Engineer: The target is a methyl-accepting chemotaxis protein, the aspartate sensor receptor from Brevibacillus centrosporus.

Target sequence: MKNDMDELFSQIGAMLHAGSQMEQVTKTGYQHIDDLNALITRFATTYTGLDQRMTGLRDQSNSIGRAVMLIQSIAKQTKLLAMNAAIEAARAGASGRGFAVVADEVTKLATESEQATIEITKMMEGVQKETLQVTEERAKRGNSSSKA

Starting minibinder: QSKISKRKLTLEERIIKKYFRADAARVAKRAGGKRGAIDFLEGLAPQLEKNSNDEDTKTIVEIIEDVIEELES

A model of the two together, with the target as the first chain:
Amino acid sequence: MKNDMDELFSQIGAMLHAGSQMEQVTKTGYQHIDDLNALITRFATTYTGLDQRMTGLRDQSNSIGRAVMLIQSIAKQTKLLAMNAAIEAARAGASGRGFAVVADEVTKLATESEQATIEITKMMEGVQKETLQVTEERAKRGNSSSKA
Amino acid sequence: QSKISKRKLTLEERIIKKYFRADAARVAKRAGGKRGAIDFLEGLAPQLEKNSNDEDTKTIVEIIEDVIEELES
Repeated sequence: MKNDMDELFSQIGAMLHAGSQMEQVTKTGYQHIDDLNALITRFATTYTGLDQRMTGLRDQSNSIGRAVMLIQSIAKQTKLLAMNAAIEAARAGASGRGFAVVADEVTKLATESEQATIEITKMMEGVQKETLQVTEERAKRGNSSSKA
Repeated sequence: QSKISKRKLTLEERIIKKYFRADAARVAKRAGGKRGAIDFLEGLAPQLEKNSNDEDTKTIVEIIEDVIEELES
């Protein structure tokens, strides 16, 4: 009878100690949950900021593309204007020789400008492709690739 | 004209203006000095207007006129 009572009190003591340990583990667990919530909030803020920057980059890329297309059109018209001026200079003979030299230089400038705009257009297509890939990578992962 | 020189330019307009400044500088160096560059730009503006009268062309002509004004100052 006394031995049974002593074993019961020992078991109660062990249960109280286990309960205290569980309480400590629970408090640590809540701390980890709070830390995870803070990280999730920080990632959400970072993704919002990234989305805004990607939209701005897309807008700037479109503006550059429009300007380059207009410059290409201008260069083509400048070349035609210069070619017509060269023809008129040739028809004028000796009195048109100075105009012919200027017309030839403007034709060269227009040709170089046209070639440059073609190369810039290719680069802008690459920028737009890379911008789209970044947007798709962000959506595909749903979070930062780092779990930090 | 004076309106475009006073207002903030878009990125597109800044790129186009830089293009005309570069073209003018090259013509000035190689073909007729500052006067040659002005004559080039003055000849180009009416040709662009002849081919189109949309809002893009009007803006481009205003930019050309602004570059001419810079060369004359």

Analyst: All structures and binding effects here are model predictions, not experimental findings.

Engineer: The first step is S73A, at the binder's C-terminus, where the serine has no lasting contact with the target. What happens?

Analyst: It is predicted to be advantageous and becomes the baseline. Ala73 makes no steady contact either. Elsewhere, binder Leu48 gains target Ile74 and binder Asp56 gains target Leu70, but the contacts don't explain how this edit brings that about.

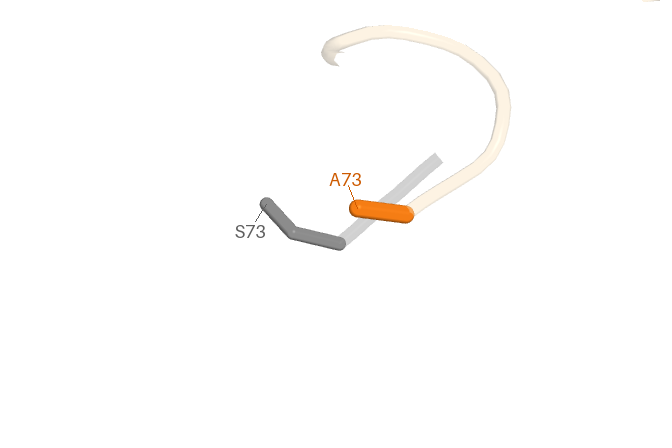
S73A, with no target residue near enough to draw; close-ups show the old side chain in gray, the new in orange and target residues in blue. The close-ups each come from a single predicted structure, whose polar contacts are dashed; only those that persist from model to model count as bonds in the text.

Engineer: What about R30N? Arg30, in the binder's first helix, lies against target Glu105 and forms a salt bridge with it.

Analyst: Predicted binding is sharply reduced, so Arg30 stays. The model finds no reliable placement for the binder. Asparagine is shorter and neutral, and this particular baseline may depend on the salt bridge.

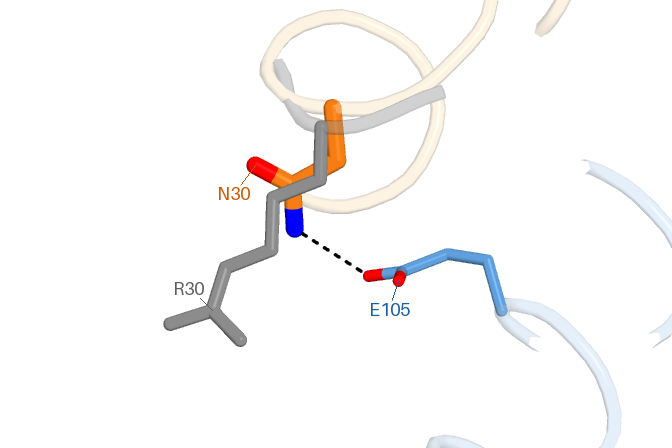
R30N beside target Glu105.

Engineer: Next is F40L, in the second helix. Phe40 rests on target Thr78 and Val106.

Analyst: It scores far below the baseline and is dropped. No credible complex emerges. Leucine is hydrophobic too, but probably cannot fill the space the ring occupies.

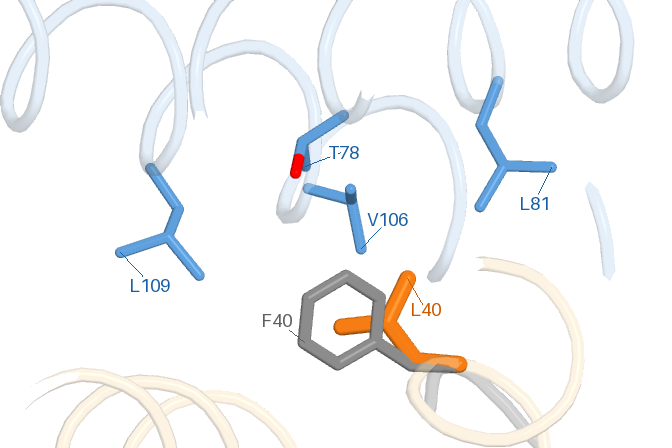
F40L, overlaid on the earlier pose, with target Thr78, Leu81, Val106 and Leu109.

Engineer: And D23E/F40M? Asp23, in the first helix, touches target Leu109, while Phe40 again meets Thr78 and Val106.

Analyst: The pair is predicted to be very damaging and is discarded. The binding geometry is uncertain. Losing the ring would fit the F40L result, but a longer acid beside Leu109 could also contribute.

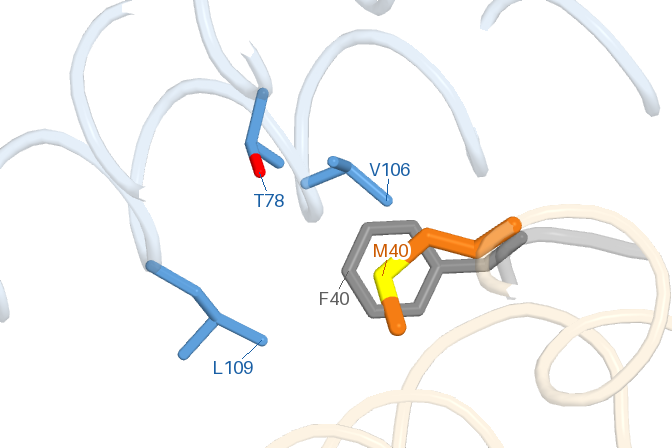
F40M with target Thr78, Val106 and Leu109.

Engineer: How does E12S/L48I fare? Glu12, in the first helix, contacts target Arg66 and Ala67, with a salt bridge to the arginine. Leu48, in the second, sits against target Ile74 and Gln77.

Analyst: It is far inferior by the score, so the baseline stands. There is no dependable pose to inspect. Serine gives up the charge pair, and isoleucine branches nearer the backbone than leucine, so either could be responsible.

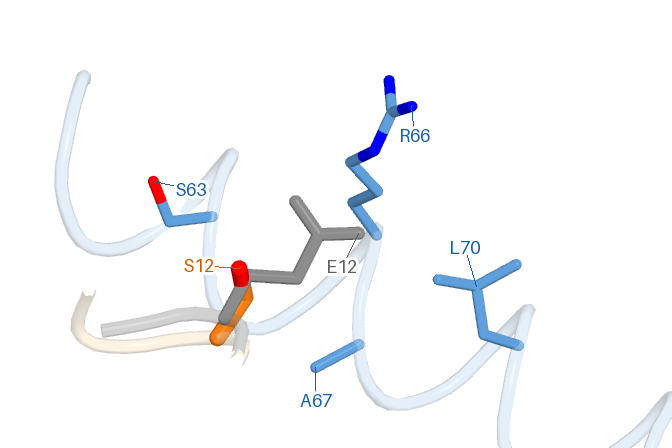
E12S with target Ser63, Arg66, Ala67 and Leu70.

Engineer: Now F20L. Phe20, in the first helix, leans on target Ile74.

Analyst: Predicted binding is improved, and F20L joins the baseline. Leu20 only grazes Ile74, but binder Tyr19 now reaches that residue. Binder Phe40 gains target Leu81 and binder Gln47 gains target Gln77, while binder Ala31 loses target Glu105. A smaller side chain that is still nonpolar may let its neighbours settle closer.

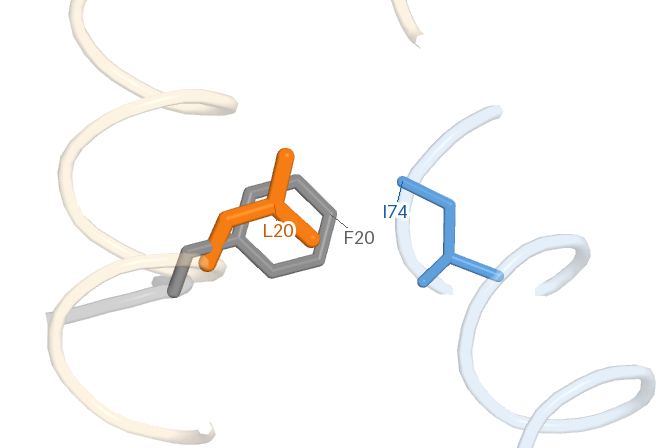
F20L beside target Ile74.

Engineer: What does N51V do? Asn51, in the second helix, touches target Gln77 and hydrogen-bonds to it.

Analyst: It is expected to reduce affinity greatly and is not kept. The binder has no well-defined position. Valine's side chain cannot hydrogen-bond, which likely costs an anchor at Gln77.

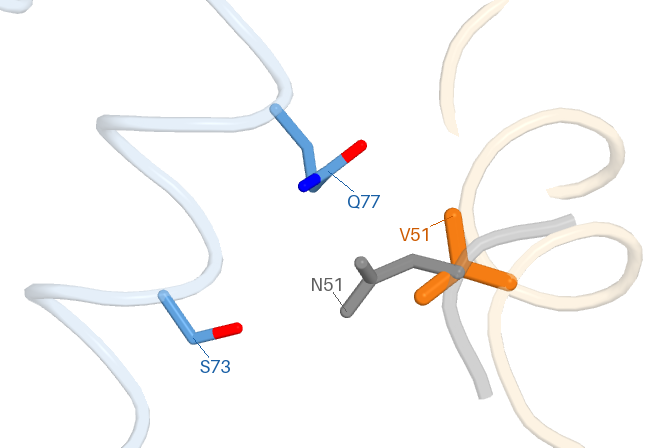
N51V, overlaid on the earlier pose, with target Ser73 and Gln77.

Engineer: Take F40L on this baseline, where Phe40 contacts target Thr78 and Leu81.

Analyst: It scores far below the baseline, and Phe40 remains. Again no convincing complex forms. The same result in two backgrounds suggests that this patch needs the ring's bulk or flat shape.

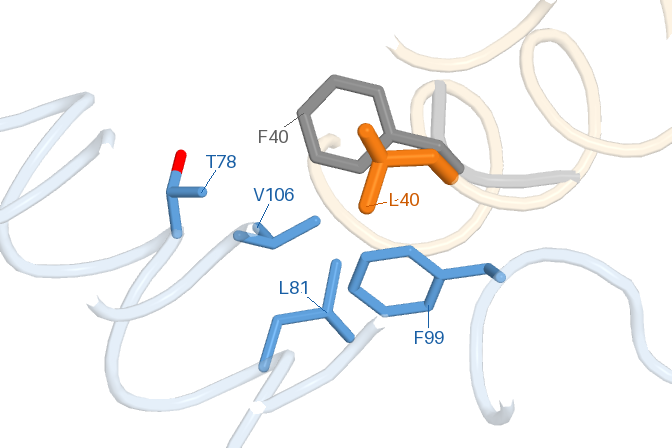
F40L, overlaid on the earlier pose, with target Thr78, Leu81, Phe99 and Val106.

Engineer: What about L48Q? Leu48 lies across target Ile74 and Gln77.

Analyst: The edit is predicted to be severely damaging, so the leucine stays. The model cannot place the variant with confidence. A polar amide is probably a poor substitute for leucine against the hydrocarbon of Ile74.

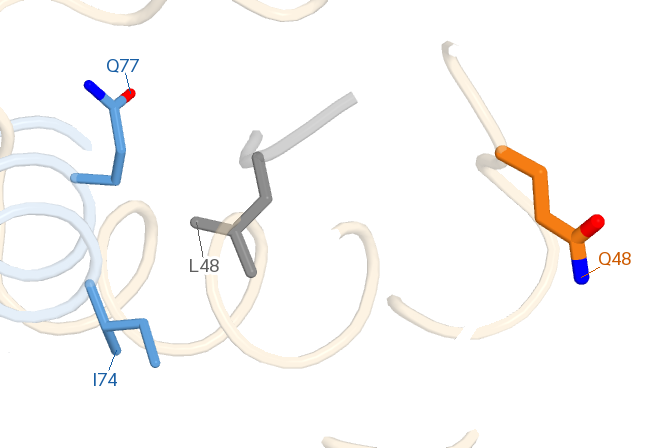
L48Q, overlaid on the earlier pose, with target Ile74 and Gln77.

Engineer: And L20E, where Leu20 just brushes target Ile74?

Analyst: Predicted binding is greatly reduced, and Leu20 is retained. No reliable arrangement appears. Phenylalanine and leucine both support a modelled complex, so the likely problem is a charge in nonpolar surroundings. Even a light contact can be chemically selective.

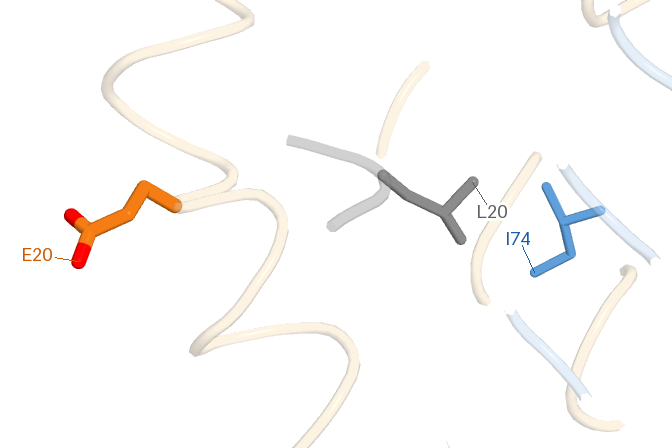
L20E, overlaid on the earlier pose, beside target Ile74.

Engineer: Consider A31W/L48N. Ala31, in the first helix, touches target Val102, and Leu48 meets Ile74 and Gln77.

Analyst: By the score it is much inferior, and neither edit is kept. The pose is unresolved. Tryptophan may crowd Val102, but asparagine at 48 resembles the damaging glutamine and could account for the loss alone.

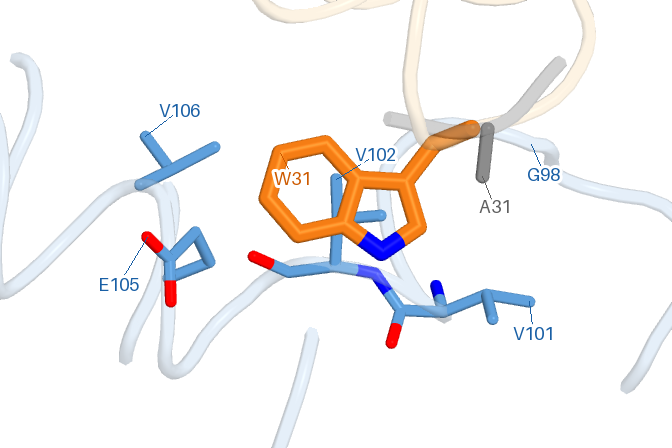
A31W, overlaid on the earlier pose, with target Gly98, Val101, Val102, Glu105 and Val106.

Engineer: Next, D23N/G43A. Asp23 now makes only a glancing contact with target Thr78, as Gly43 in the second helix does with target Leu81.

Analyst: The pair is expected to enhance affinity, and both enter the baseline. Asn23 rests against target Leu109, and Ala43 meets Leu81 and target Phe99. Removing a charge may suit the leucine surface, while alanine's methyl may fill a gap and steady the helix. Neither edit appears alone, so the credit cannot be divided.

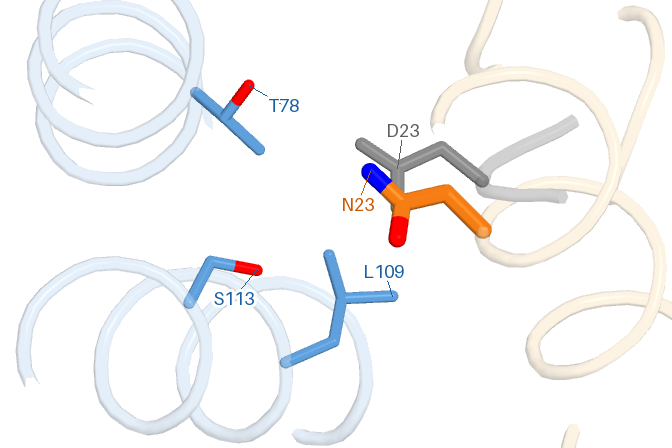
D23N with target Thr78, Leu109 and Ser113.

Engineer: What of I15G/Q47P? Ile15, in the first helix, covers target Ile64 and Ala67. Gln47, in the second, hydrogen-bonds to target Gln77 and touches both it and Leu81.

Analyst: The variant scores far below the baseline and is set aside. It has no trustworthy binding mode. Glycine removes a hydrophobic side chain, proline removes the hydrogen-bonding amide, and both tend to destabilize helices. Either or both could explain the drop.

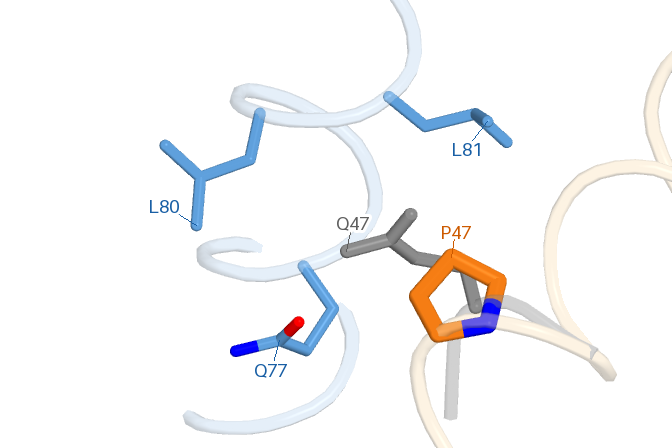
Q47P, overlaid on the earlier pose, with target Gln77, Leu80 and Leu81.

Engineer: How about D56S? Asp56, in the third helix, touches target Leu70.

Analyst: Predicted binding is essentially unchanged, so the baseline keeps Asp56. Ser56 still meets Leu70, and binder Leu44 gains target Leu81. The starting design's salt bridge from Asp56 to target Arg66 is already absent, which may make the charge dispensable.

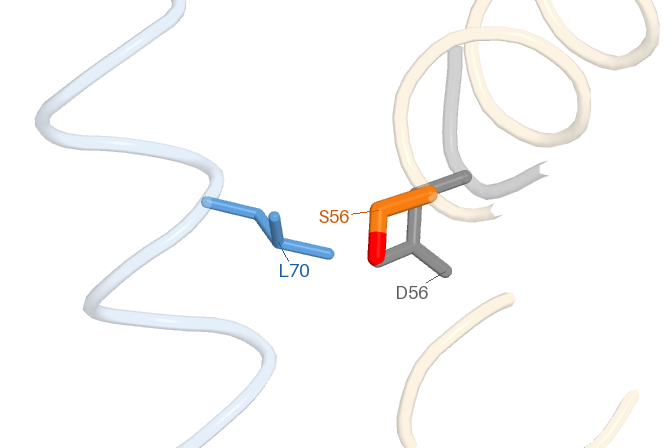
D56S beside target Leu70.

Engineer: And R30N on the present baseline? Arg30 now rests on target Glu105 without a salt bridge.

Analyst: Here it is predicted to be tolerated, with no real gain, and is not adopted. Asn30 touches Glu105 and hydrogen-bonds to it. In this baseline, binder Arg26 supplies a salt bridge to Glu105, which may be why an edit that was so damaging earlier now costs nothing apparent.

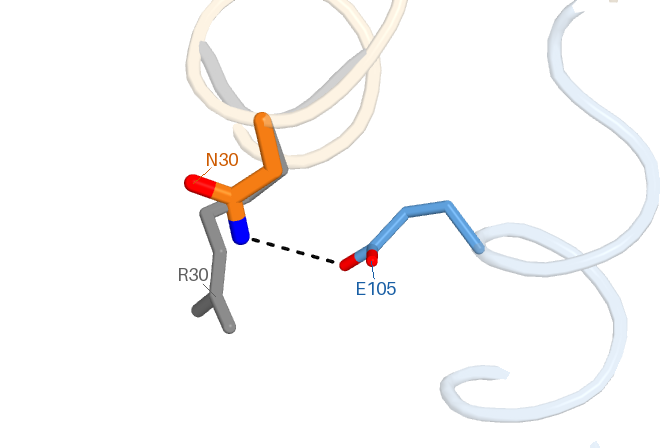
R30N next to target Glu105.

Engineer: What about R30E, at that same contact between Arg30 and Glu105?

Analyst: It scores about level with the baseline, which stays as it is. Glu30 keeps the contact despite bringing two negative charges close together. Charge at this position seems to matter little in this background.

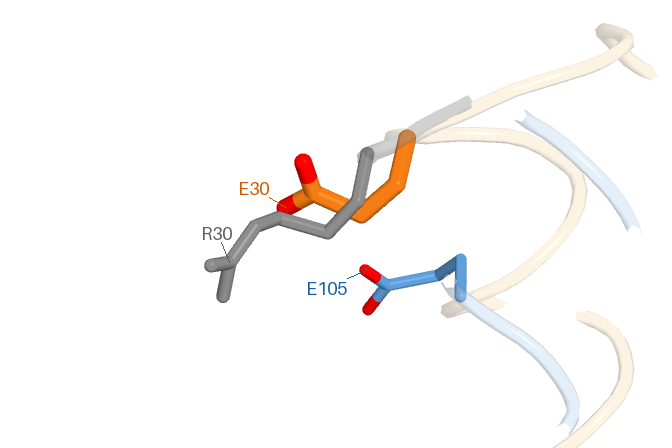
R30E beside target Glu105.

Engineer: Which design is best overall?

Analyst: The one carrying F20L/D23N/G43A/S73A. It scores far above the start, and its interface is predicted with confidence.

Final sequence: QSKISKRKLTLEERIIKKYLRANAARVAKRAGGKRGAIDFLEALAPQLEKNSNDEDTKTIVEIIEDVIEELEA

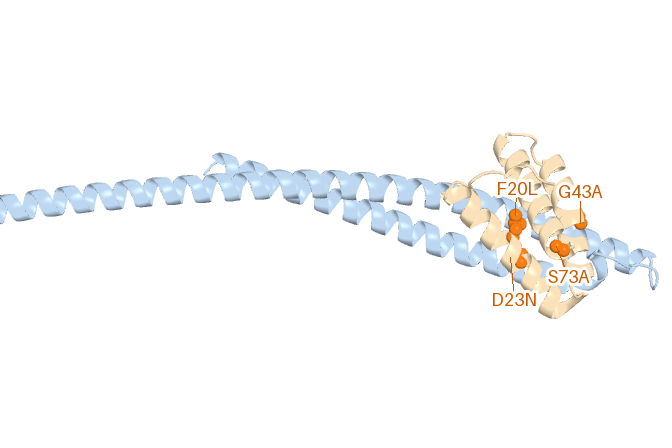
The final complex, with the target in pale blue, the binder in pale orange and side chains that differ from the start as orange spheres.

Engineer: So what does this target want from a binder?

Analyst: The predictions favor well-fitted nonpolar side chains along its helices. The clearest cases are binder Phe40 against target Thr78, Phe99 and Val106, and binder Leu48 against target Ile74 and Gln77. Leucine is preferred to phenylalanine at binder position 20, and Asn23 with Ala43 is favored as a pair, facing target Leu109, Leu81 and Phe99. Binder Ile15 and Ala31 add contacts, though their individual importance is unresolved.

Among polar contacts, the predictions favor a hydrogen-bonding amide at binder position 51 for target Gln77, which binder Gln47 also engages. The final model further pairs binder Tyr19 with target Ser113, binder Glu12 with target Arg66, and binder Arg26 with target Glu105 and Glu112, though none of these is tested alone. Binder positions 30 and 56 accept other polar residues in the final background.

The predictions argue against shrinking Phe40, making position 48 polar, putting an acid at 20 or making 51 nonpolar. Glycine and proline in the contacting helices also look risky, on the evidence of one combined step.